A loop tyrosine, next in sequence to a proline and an aspartate, stands out on this target, the FDX-ACB domain of the phenylalanine–tRNA ligase beta subunit from Prochlorococcus marinus. The binder is an antibody Fv, with its heavy and light chains each numbered sequentially.

Target sequence: PTVPAMELDLAVIVSKECSCSDLIQAIRKAGKPLLEHVELIDRFEGGQLDPYSCSQAFRLRYRSKDRTLSEDKVNPIHEKVRQALVKQFSAELR

Starting design: VH: QVQLQESGPGLVKPSQTLSLTCSFSGFSASAADFRVGWIRQPSGKGLEWLAHISFKDIKLYNPSLKSRLTISKDTSKNQVSLKITSVTAADTAVYFCARIKAFQAAFGSWGQGTLVTVSS VL: DIQMTQSTSSLSASVGDRVTITCRASQSIGSLLNWYQQKPGKAVKLLIYWASTLESGVPSRFSGSGSGTDYTLTISSLQQEDFATYFCQQGYSYSPTFGQGTKLEIK

The two are predicted to dock like this:
Amino acid sequence: PTVPAMELDLAVIVSKECSCSDLIQAIRKAGKPLLEHVELIDRFEGGQLDPYSCSQAFRLRYRSKDRTLSEDKVNPIHEKVRQALVKQFSAELR
Amino acid sequence: QVQLQESGPGLVKPSQTLSLTCSFSGFSASAADFRVGWIRQPSGKGLEWLAHISFKDIKLYNPSLKSRLTISKDTSKNQVSLKITSVTAADTAVYFCARIKAFQAAFGSWGQGTLVTVSS
Amino acid sequence: DIQMTQSTSSLSASVGDRVTITCRASQSIGSLLNWYQQKPGKAVKLLIYWASTLESGVPSRFSGSGSGTDYTLTISSLQQEDFATYFCQQGYSYSPTFGQGTKLEIK
Repeated sequence: PTVPAMELDLAVIVSKECSCSDLIQAIRKAGKPLLEHVELIDRFEGGQLDPYSCSQAFRLRYRSKDRTLSEDKVNPIHEKVRQALVKQFSAELR
Repeated sequence: QVQLQESGPGLVKPSQTLSLTCSFSGFSASAADFRVGWIRQPSGKGLEWLAHISFKDIKLYNPSLKSRLTISKDTSKNQVSLKITSVTAADTAVYFCARIKAFQAAFGSWGQGTLVTVSS
Repeated sequence: DIQMTQSTSSLSASVGDRVTITCRASQSIGSLLNWYQQKPGKAVKLLIYWASTLESGVPSRFSGSGSGTDYTLTISSLQQEDFATYFCQQGYSYSPTFGQGTKLEIK
């Protein structure tokens, strides 16, 4: 039997030149040990965004092997993921 | 701290090619948001964007000048270069390089500029 | 190309005055409008981006407003160091364009 996961979404504005795969790789590295899955759920250009940028949104699934997670346990790791994207890709958090 | 400095010939004869170099520090040509561009200002006149180049060498040029412009970068030297062919007196201006802040689409840091005079 | 027009090329004001500089775009630019200060002998300085957001280190007496095609830069209480030429620039299209500038002369 598996314990329930917690899913959190993350949206960033990055250069159009940043690939989804590079962002996912950084998210996986920063989200250890609790992050089990990340997927791109939306990509957006135009509107109020400047012409060199896009928005990419990801769904992150966190799970512990042996206990139900609380926000107190996940939020620090999720923030670490967010800051890794800022540092590595000059991402803007929205 | 971000710094940019332009280097150019000062004087160029008509019909020749003008070559400019921007040397920069305090930010990385390897950063995903890297973008540096060139702007010029003829004496007593406004600012005219010429070209910019991104991290992956995506090059954009002012459409009115595109046939005469070539932008390139040398990541190992932290330099961006601009060439303008077939110059005339209308190309006399102060030439600036500047870092473009991608999310603002703004020229966030500028060099001091270098004057280029086209004269026989 | 998106044409940026600053209808006033030069204006004079005294220290302490409230000064407004206008900029009009030839089409809507989604508030992707930036303001710059140029002083003789100094590097050009970004003041405001996204029409109204103050760049770090810029004094709070500077503010920007506007949307669509019409934008303003306001200096709430003019200081002696504010003598300069001010340019607007649109960042909406791939080809950024500038207004022709407004020279602010302090009496």

All structures and binding effects here are computed, and none was measured experimentally. Each design is compared with the working design, meaning the best so far.

## Design 1

Is heavy A102→V / light P96→A likely to gain or lose affinity for the target?

Result: It is predicted to lose affinity. The edits add a branched side chain to CDR-H3 and remove a rigid proline from CDR-L3. Neither this design nor the start has a reliable position on the target, so contacts cannot explain the loss.

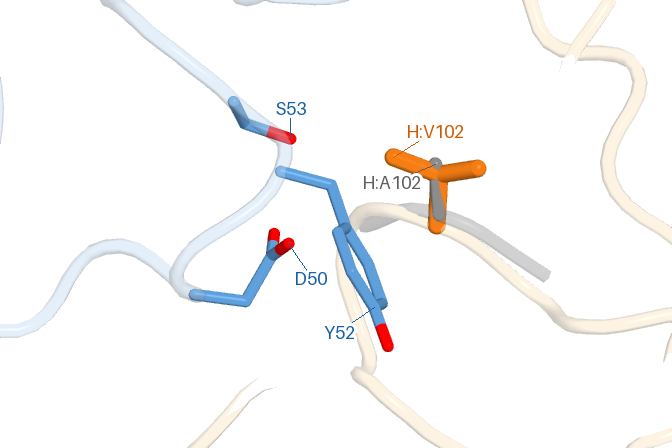
Heavy A102→V is shown with target D50, Y52 and S53, with the old side chain gray, the new one orange and target residues blue. These views use one predicted model apiece and draw its polar contacts as dashes; only those that persist from model to model count as bonds in the text.

## Design 2

Before I order heavy H52→N, does it hurt binding?

Result: Yes, predicted binding suffers. Asparagine keeps hydrogen-bonding groups at this CDR-H2 position but gives up the ring. With both poses uncertain, the cause stays open.

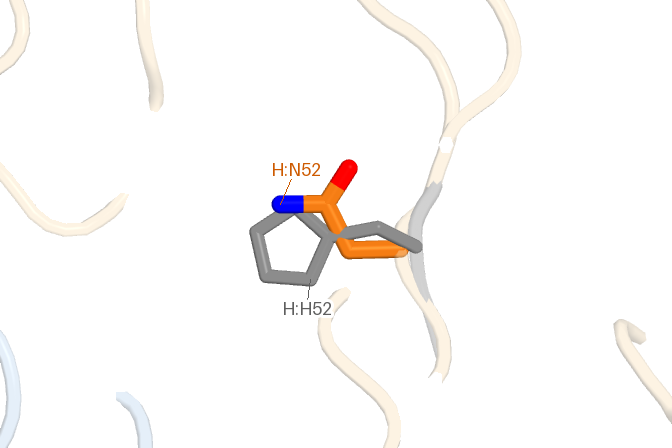
Heavy H52→N is shown with the old binder laid onto the new pose and no target residue close enough to draw.

## Design 3

Does heavy A102→K / heavy F103→I leave binding intact?

Result: No, it is expected to impair binding. CDR-H3 gains a positive charge and loses an aromatic ring, but no dependable contacts show which matters.

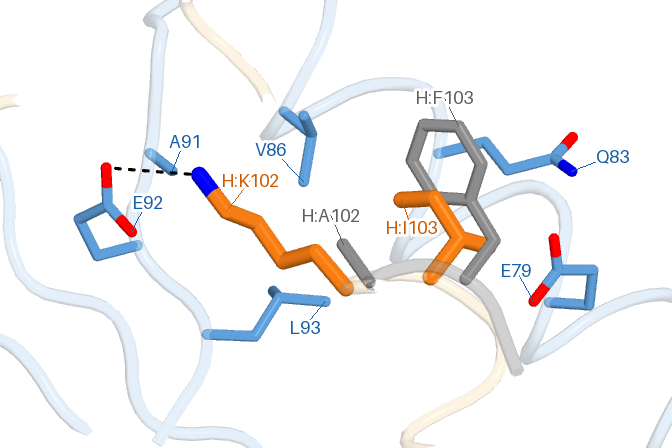
Heavy A102→K / heavy F103→I appears near target E79, Q83, V86 and E92, with the old binder laid onto the new pose.

## Design 4

Should affinity rise or fall with light L32→N / light G91→A?

Result: Computed affinity falls. CDR-L1 becomes more polar and CDR-L3 loses a flexible glycine, while the binder's placement remains too uncertain to interpret.

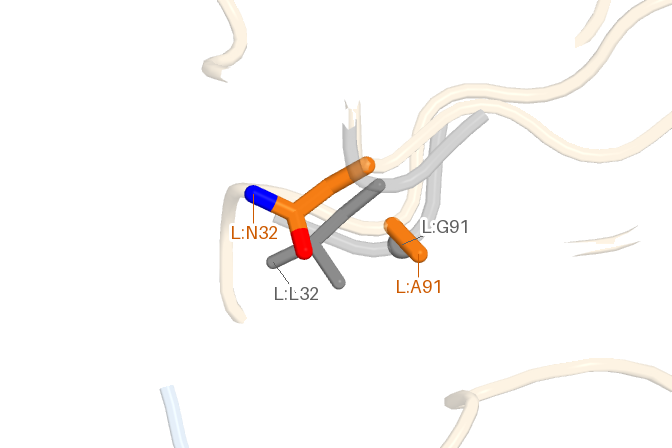
Light L32→N / light G91→A is shown with the old binder overlaid on the new pose and no target residue within drawing range.

## Design 5

Would heavy I100→Y / light Y92→W hurt binding?

Result: Yes, modelled binding weakens. Larger aromatic side chains in CDR-H3 and CDR-L3 still leave the antibody without a settled pose.

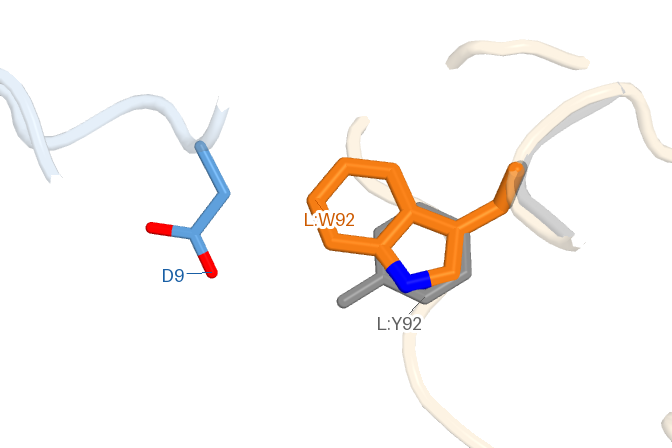
Light Y92→W appears near target D9, with the old binder overlaid on the new pose.

## Design 6

Does binding hold up with heavy A105→P / light G30→V?

Result: No, it is predicted to decline. Both edits restrict the backbone, in CDR-H3 and CDR-L1 respectively, but there are no trustworthy contacts to explain the outcome. The start remains the working design.

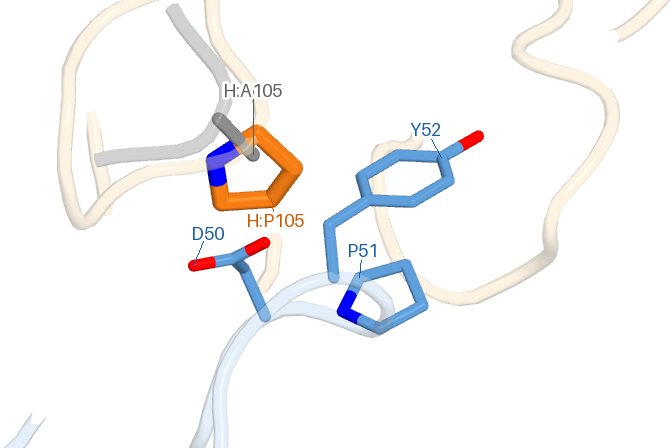
Heavy A105→P is shown with target D50, P51 and Y52.

## Design 7

Is heavy Q104→S / light Y94→V likely to gain or lose affinity?

Result: It is predicted to gain affinity, and both edits enter the working design. A credible pose now emerges. In CDR-L3, light V94 rests against target P51 and makes a backbone hydrogen bond to target Y52. In CDR-H3, heavy S104 only grazes target D50. Smaller side chains may let the antibody approach this target loop, though neither edit can be credited alone.

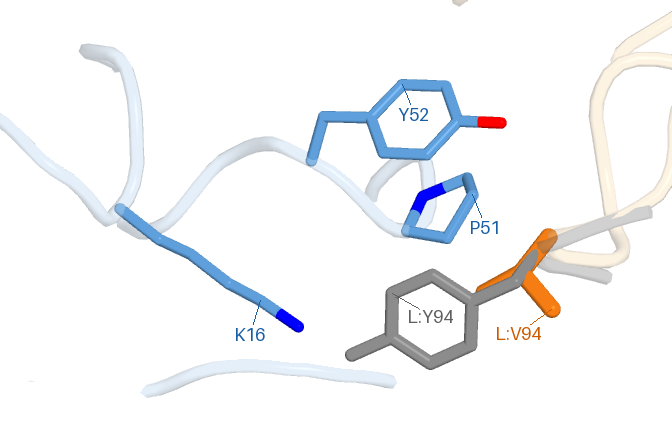
Light Y94→V is shown with target K16, P51 and Y52.

## Design 8

Before light L32→E goes on the order sheet, does it hurt binding?

Result: Yes, predicted binding suffers badly. Light L32 in CDR-L1 lies against target D50, and with glutamate the pose becomes unreliable. Repulsion between two negative charges is a plausible cause.

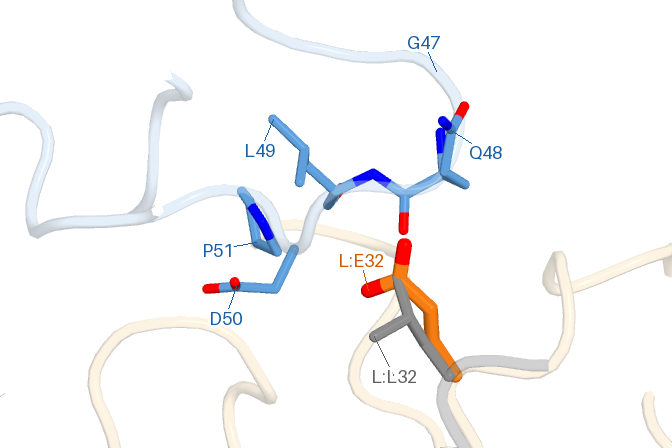
Light L32→E is laid onto the earlier pose beside target Q48, L49, D50 and P51.

## Design 9

Does light W50→I leave binding intact?

Result: No, it is expected to impair binding severely. Light W50 in CDR-L2 only brushes target Q48, yet the isoleucine design has no clear placement. So slight a contact does not explain so large a loss, although the broad ring may support neighbouring binder loops.

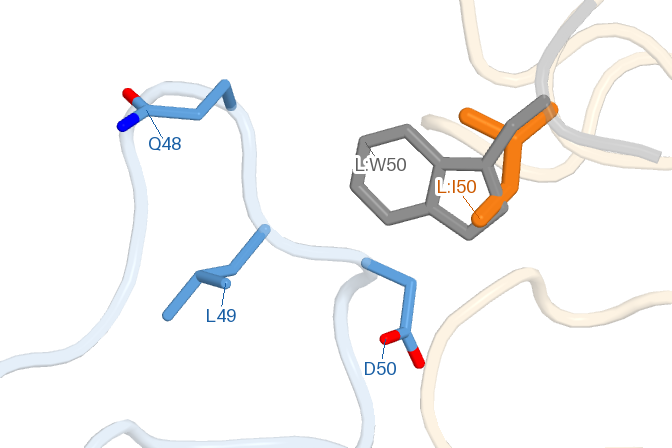
Light W50→I is laid onto the earlier pose beside target Q48, L49 and D50.

## Design 10

Should affinity rise or fall with heavy A102→Q / heavy A105→Y?

Result: Computed affinity falls sharply. In the working design's CDR-H3, heavy A102 sits against target S15 and makes a backbone hydrogen bond to target S53, while heavy A105 meets target Y52. Enlarging both leaves no dependable pose, suggesting that at least one has little room.

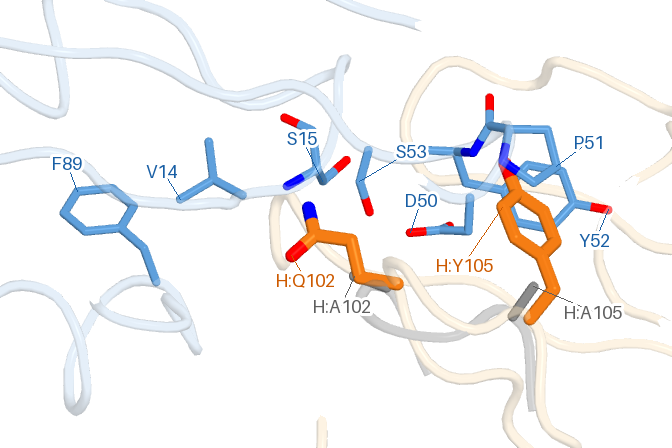
Heavy A102→Q / heavy A105→Y is overlaid on the earlier pose near target S15, P51, Y52 and S53.

## Design 11

Would heavy K56→N hurt binding?

Result: Yes, modelled binding weakens greatly. Heavy K56 in CDR-H2 lies along target E17 and makes a backbone hydrogen bond to it, whereas the asparagine design cannot be placed reliably. A long, positive side chain probably suits this acidic neighbour better than a short, neutral one.

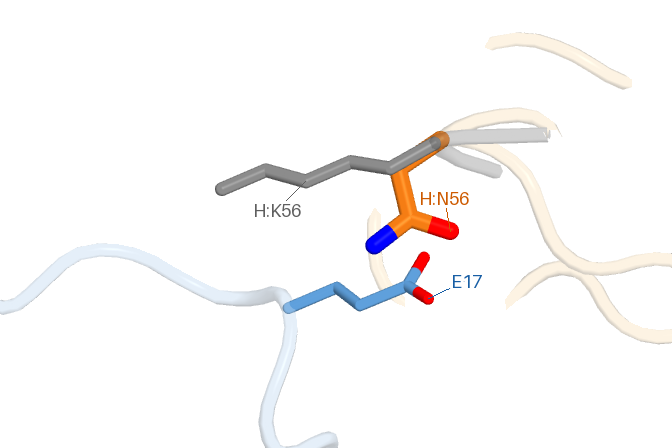
Heavy K56→N is overlaid on the earlier pose near target E17.

## Design 12

Does binding hold up with heavy F103→S / light G91→I?

Result: No, a steep decline is predicted. Heavy F103 in CDR-H3 covers target I13 and E92, and light G91 in CDR-L3 skims target D50 and P51. The edited pose is uncertain. Lost aromatic packing, crowding by isoleucine, or both could be responsible.

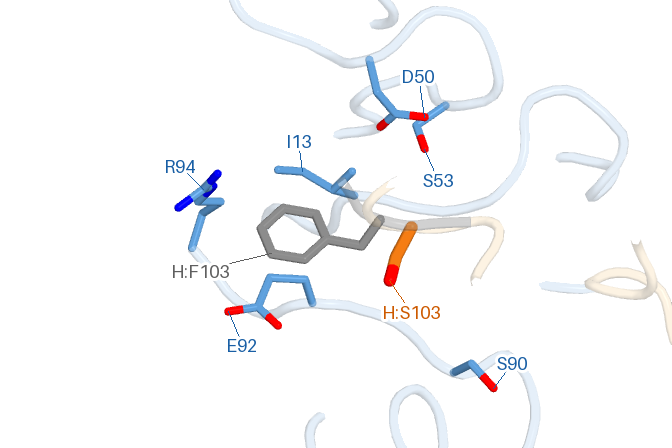
Heavy F103→S is laid onto the earlier pose near target I13, S90, E92 and R94.

## Design 13

Is light S93→Y / light V94→W likely to gain or lose affinity?

Result: A large loss is expected. Light S93 makes glancing contact with target P51 and Y52, the same pair that light V94 engages. Two bulky rings leave the pose unresolved, perhaps because they push CDR-L3 too far away for its backbone hydrogen bond.

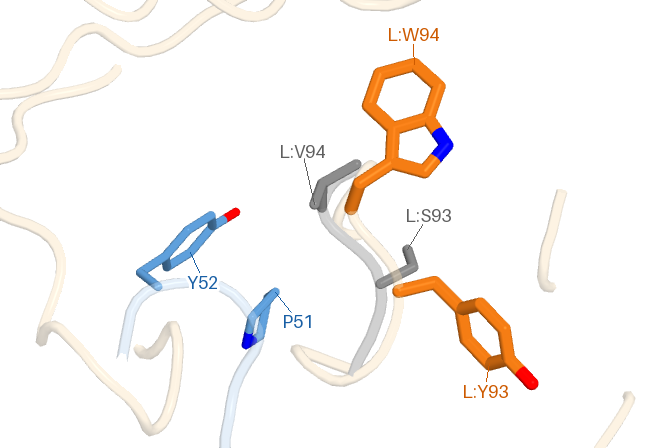
Light S93→Y / light V94→W is laid onto the earlier pose beside target P51 and Y52.

## Design 14

Before I order heavy R35→V / light G91→V, does it hurt binding?

Result: Yes, predicted binding suffers greatly. Heavy R35 in CDR-H1 leans on target Y52, and light G91 just reaches target D50 and P51. No convincing pose remains after the edits. Valine may be too short at the first position or too bulky at the second. Every replacement of light G91 fares worse, but each comes with another edit.

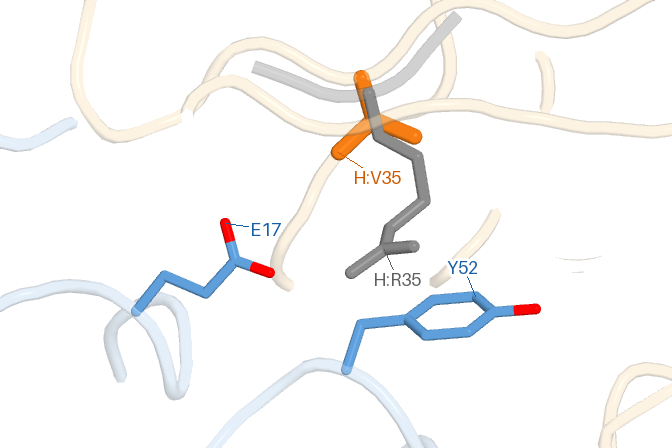
Heavy R35→V is overlaid on the earlier pose near target E17 and Y52.

## Design 15

Does heavy A102→Q alone leave binding intact?

Result: Yes, and it improves predicted binding, so it joins the working design. Glutamine keeps the packing against target S15 and hydrogen-bonds to target S53, where alanine offers a backbone bond. Its longer, polar side chain plausibly suits these serines.

Other contacts shift too. Heavy A32 leaves target S15 and C18 for F89. Target E17 loses a backbone hydrogen bond from heavy F55, but gains packing from heavy I58 and a bond from heavy K56 to its own backbone. The outcome also points to heavy A105→Y, alone or in combination, as the trouble in design 10.

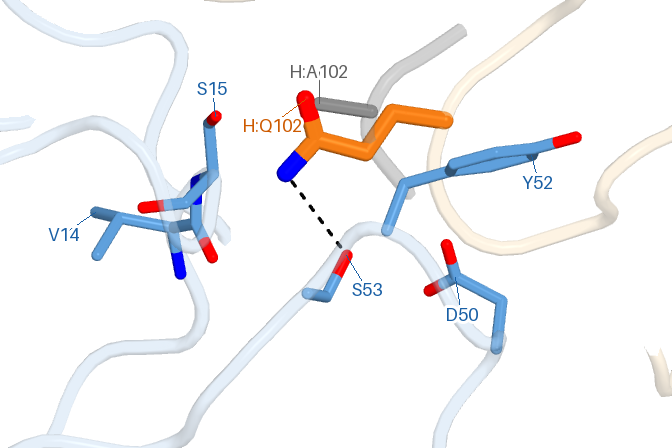
Heavy A102→Q is shown with target V14, S15, D50, Y52 and S53.

## Design 16

Should affinity rise or fall with heavy I58→T / light V94→E?

Result: Computed affinity rises, and both edits are carried forward. In CDR-H2, heavy T58 hydrogen-bonds to target E17, where isoleucine only packs. Light E94 gives up valine's packing against target P51 and forms a salt bridge with target K16, keeping the packing and backbone bond at target Y52.

Elsewhere, heavy K56 gains a salt bridge with target D22, while heavy R35 loses one with target E17. Heavy Q102 leaves target S15 and S53 to bond with the backbone of target S90. Giving charged target residues polar partners probably helps, but the two edits' shares cannot be separated.

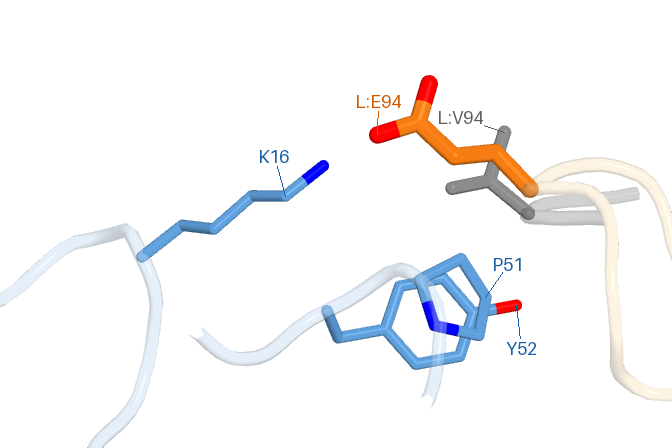
Light V94→E is shown with target K16, P51 and Y52.

## Design 17

Would heavy H52→Y / light L32→R hurt binding?

Result: Yes, modelled binding is far weaker, and the working design stays unchanged. The new heavy-chain tyrosine still presses against target Y52 but lacks histidine's hydrogen bond to it. Light R32 trades leucine's contact with target D50 for packing against target Q48 and hydrogen bonds to the backbone of target G47, Q48 and L49.

Heavy R35 gains a salt bridge with target D50 and bonds to target S53 and the Y52 backbone, while light W50 loses contact with target L49. The added bonds make the loss hard to explain from contacts alone. Burying an arginine or losing the histidine bond may outweigh them.

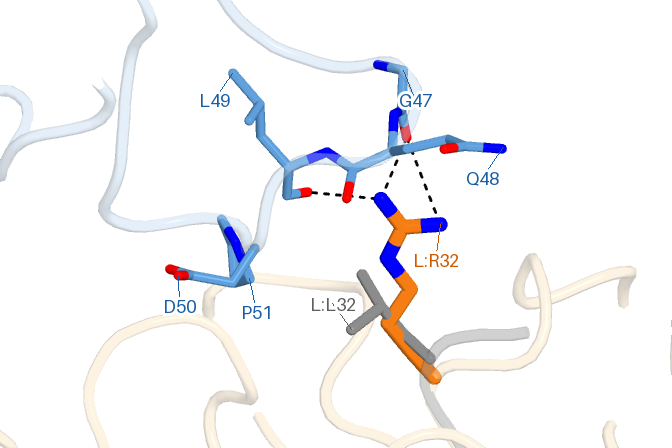
Light L32→R is shown with target G47, Q48, L49, D50 and P51.

## What the predictions favor

Design 16 is the overall best: VH: QVQLQESGPGLVKPSQTLSLTCSFSGFSASAADFRVGWIRQPSGKGLEWLAHISFKDTKLYNPSLKSRLTISKDTSKNQVSLKITSVTAADTAVYFCARIKQFSAAFGSWGQGTLVTVSS VL: DIQMTQSTSSLSASVGDRVTITCRASQSIGSLLNWYQQKPGKAVKLLIYWASTLESGVPSRFSGSGSGTDYTLTISSLQQEDFATYFCQQGYSESPTFGQGTKLEIK

It differs from the start by heavy I58→T / heavy A102→Q / heavy Q104→S / light Y94→E. Its predicted binding is far better than the start's, with moderate confidence in the modelled interface.

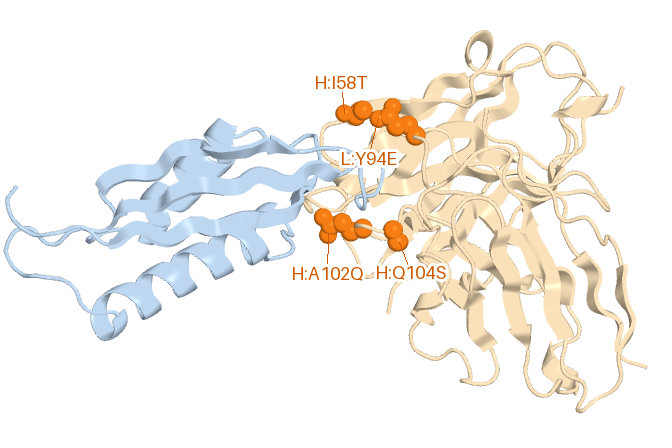
The final complex shows the target in pale blue and the binder in pale orange, with side chains that differ from the start as orange spheres.

The predictions favor a binder that surrounds target Y52, using a hydrogen-bonding histidine at heavy 52, a long arginine at heavy 35 and a small alanine at heavy 105. At light 94, glutamate holds that tyrosine while pairing with target K16. Acidic target E17 and D22 suit a lysine at heavy 56, with heavy S54 and T58 offering hydroxyl groups to E17. Glutamine at heavy 102 reaches the backbone of target S90.

Around these polar contacts, the favored packing comes from heavy F103 on target I13 and E92, light W50 on target Q48 and L49, and light L32 on target D50.

The predictions disfavor a negative charge at light 32, asparagine at heavy 52 or 56, and loss of the ring at light 50. Paired edits also suggest, less firmly, keeping the ring at heavy 103 and avoiding bulk at light 91 or large aromatics at heavy 105 and light 93 and 94.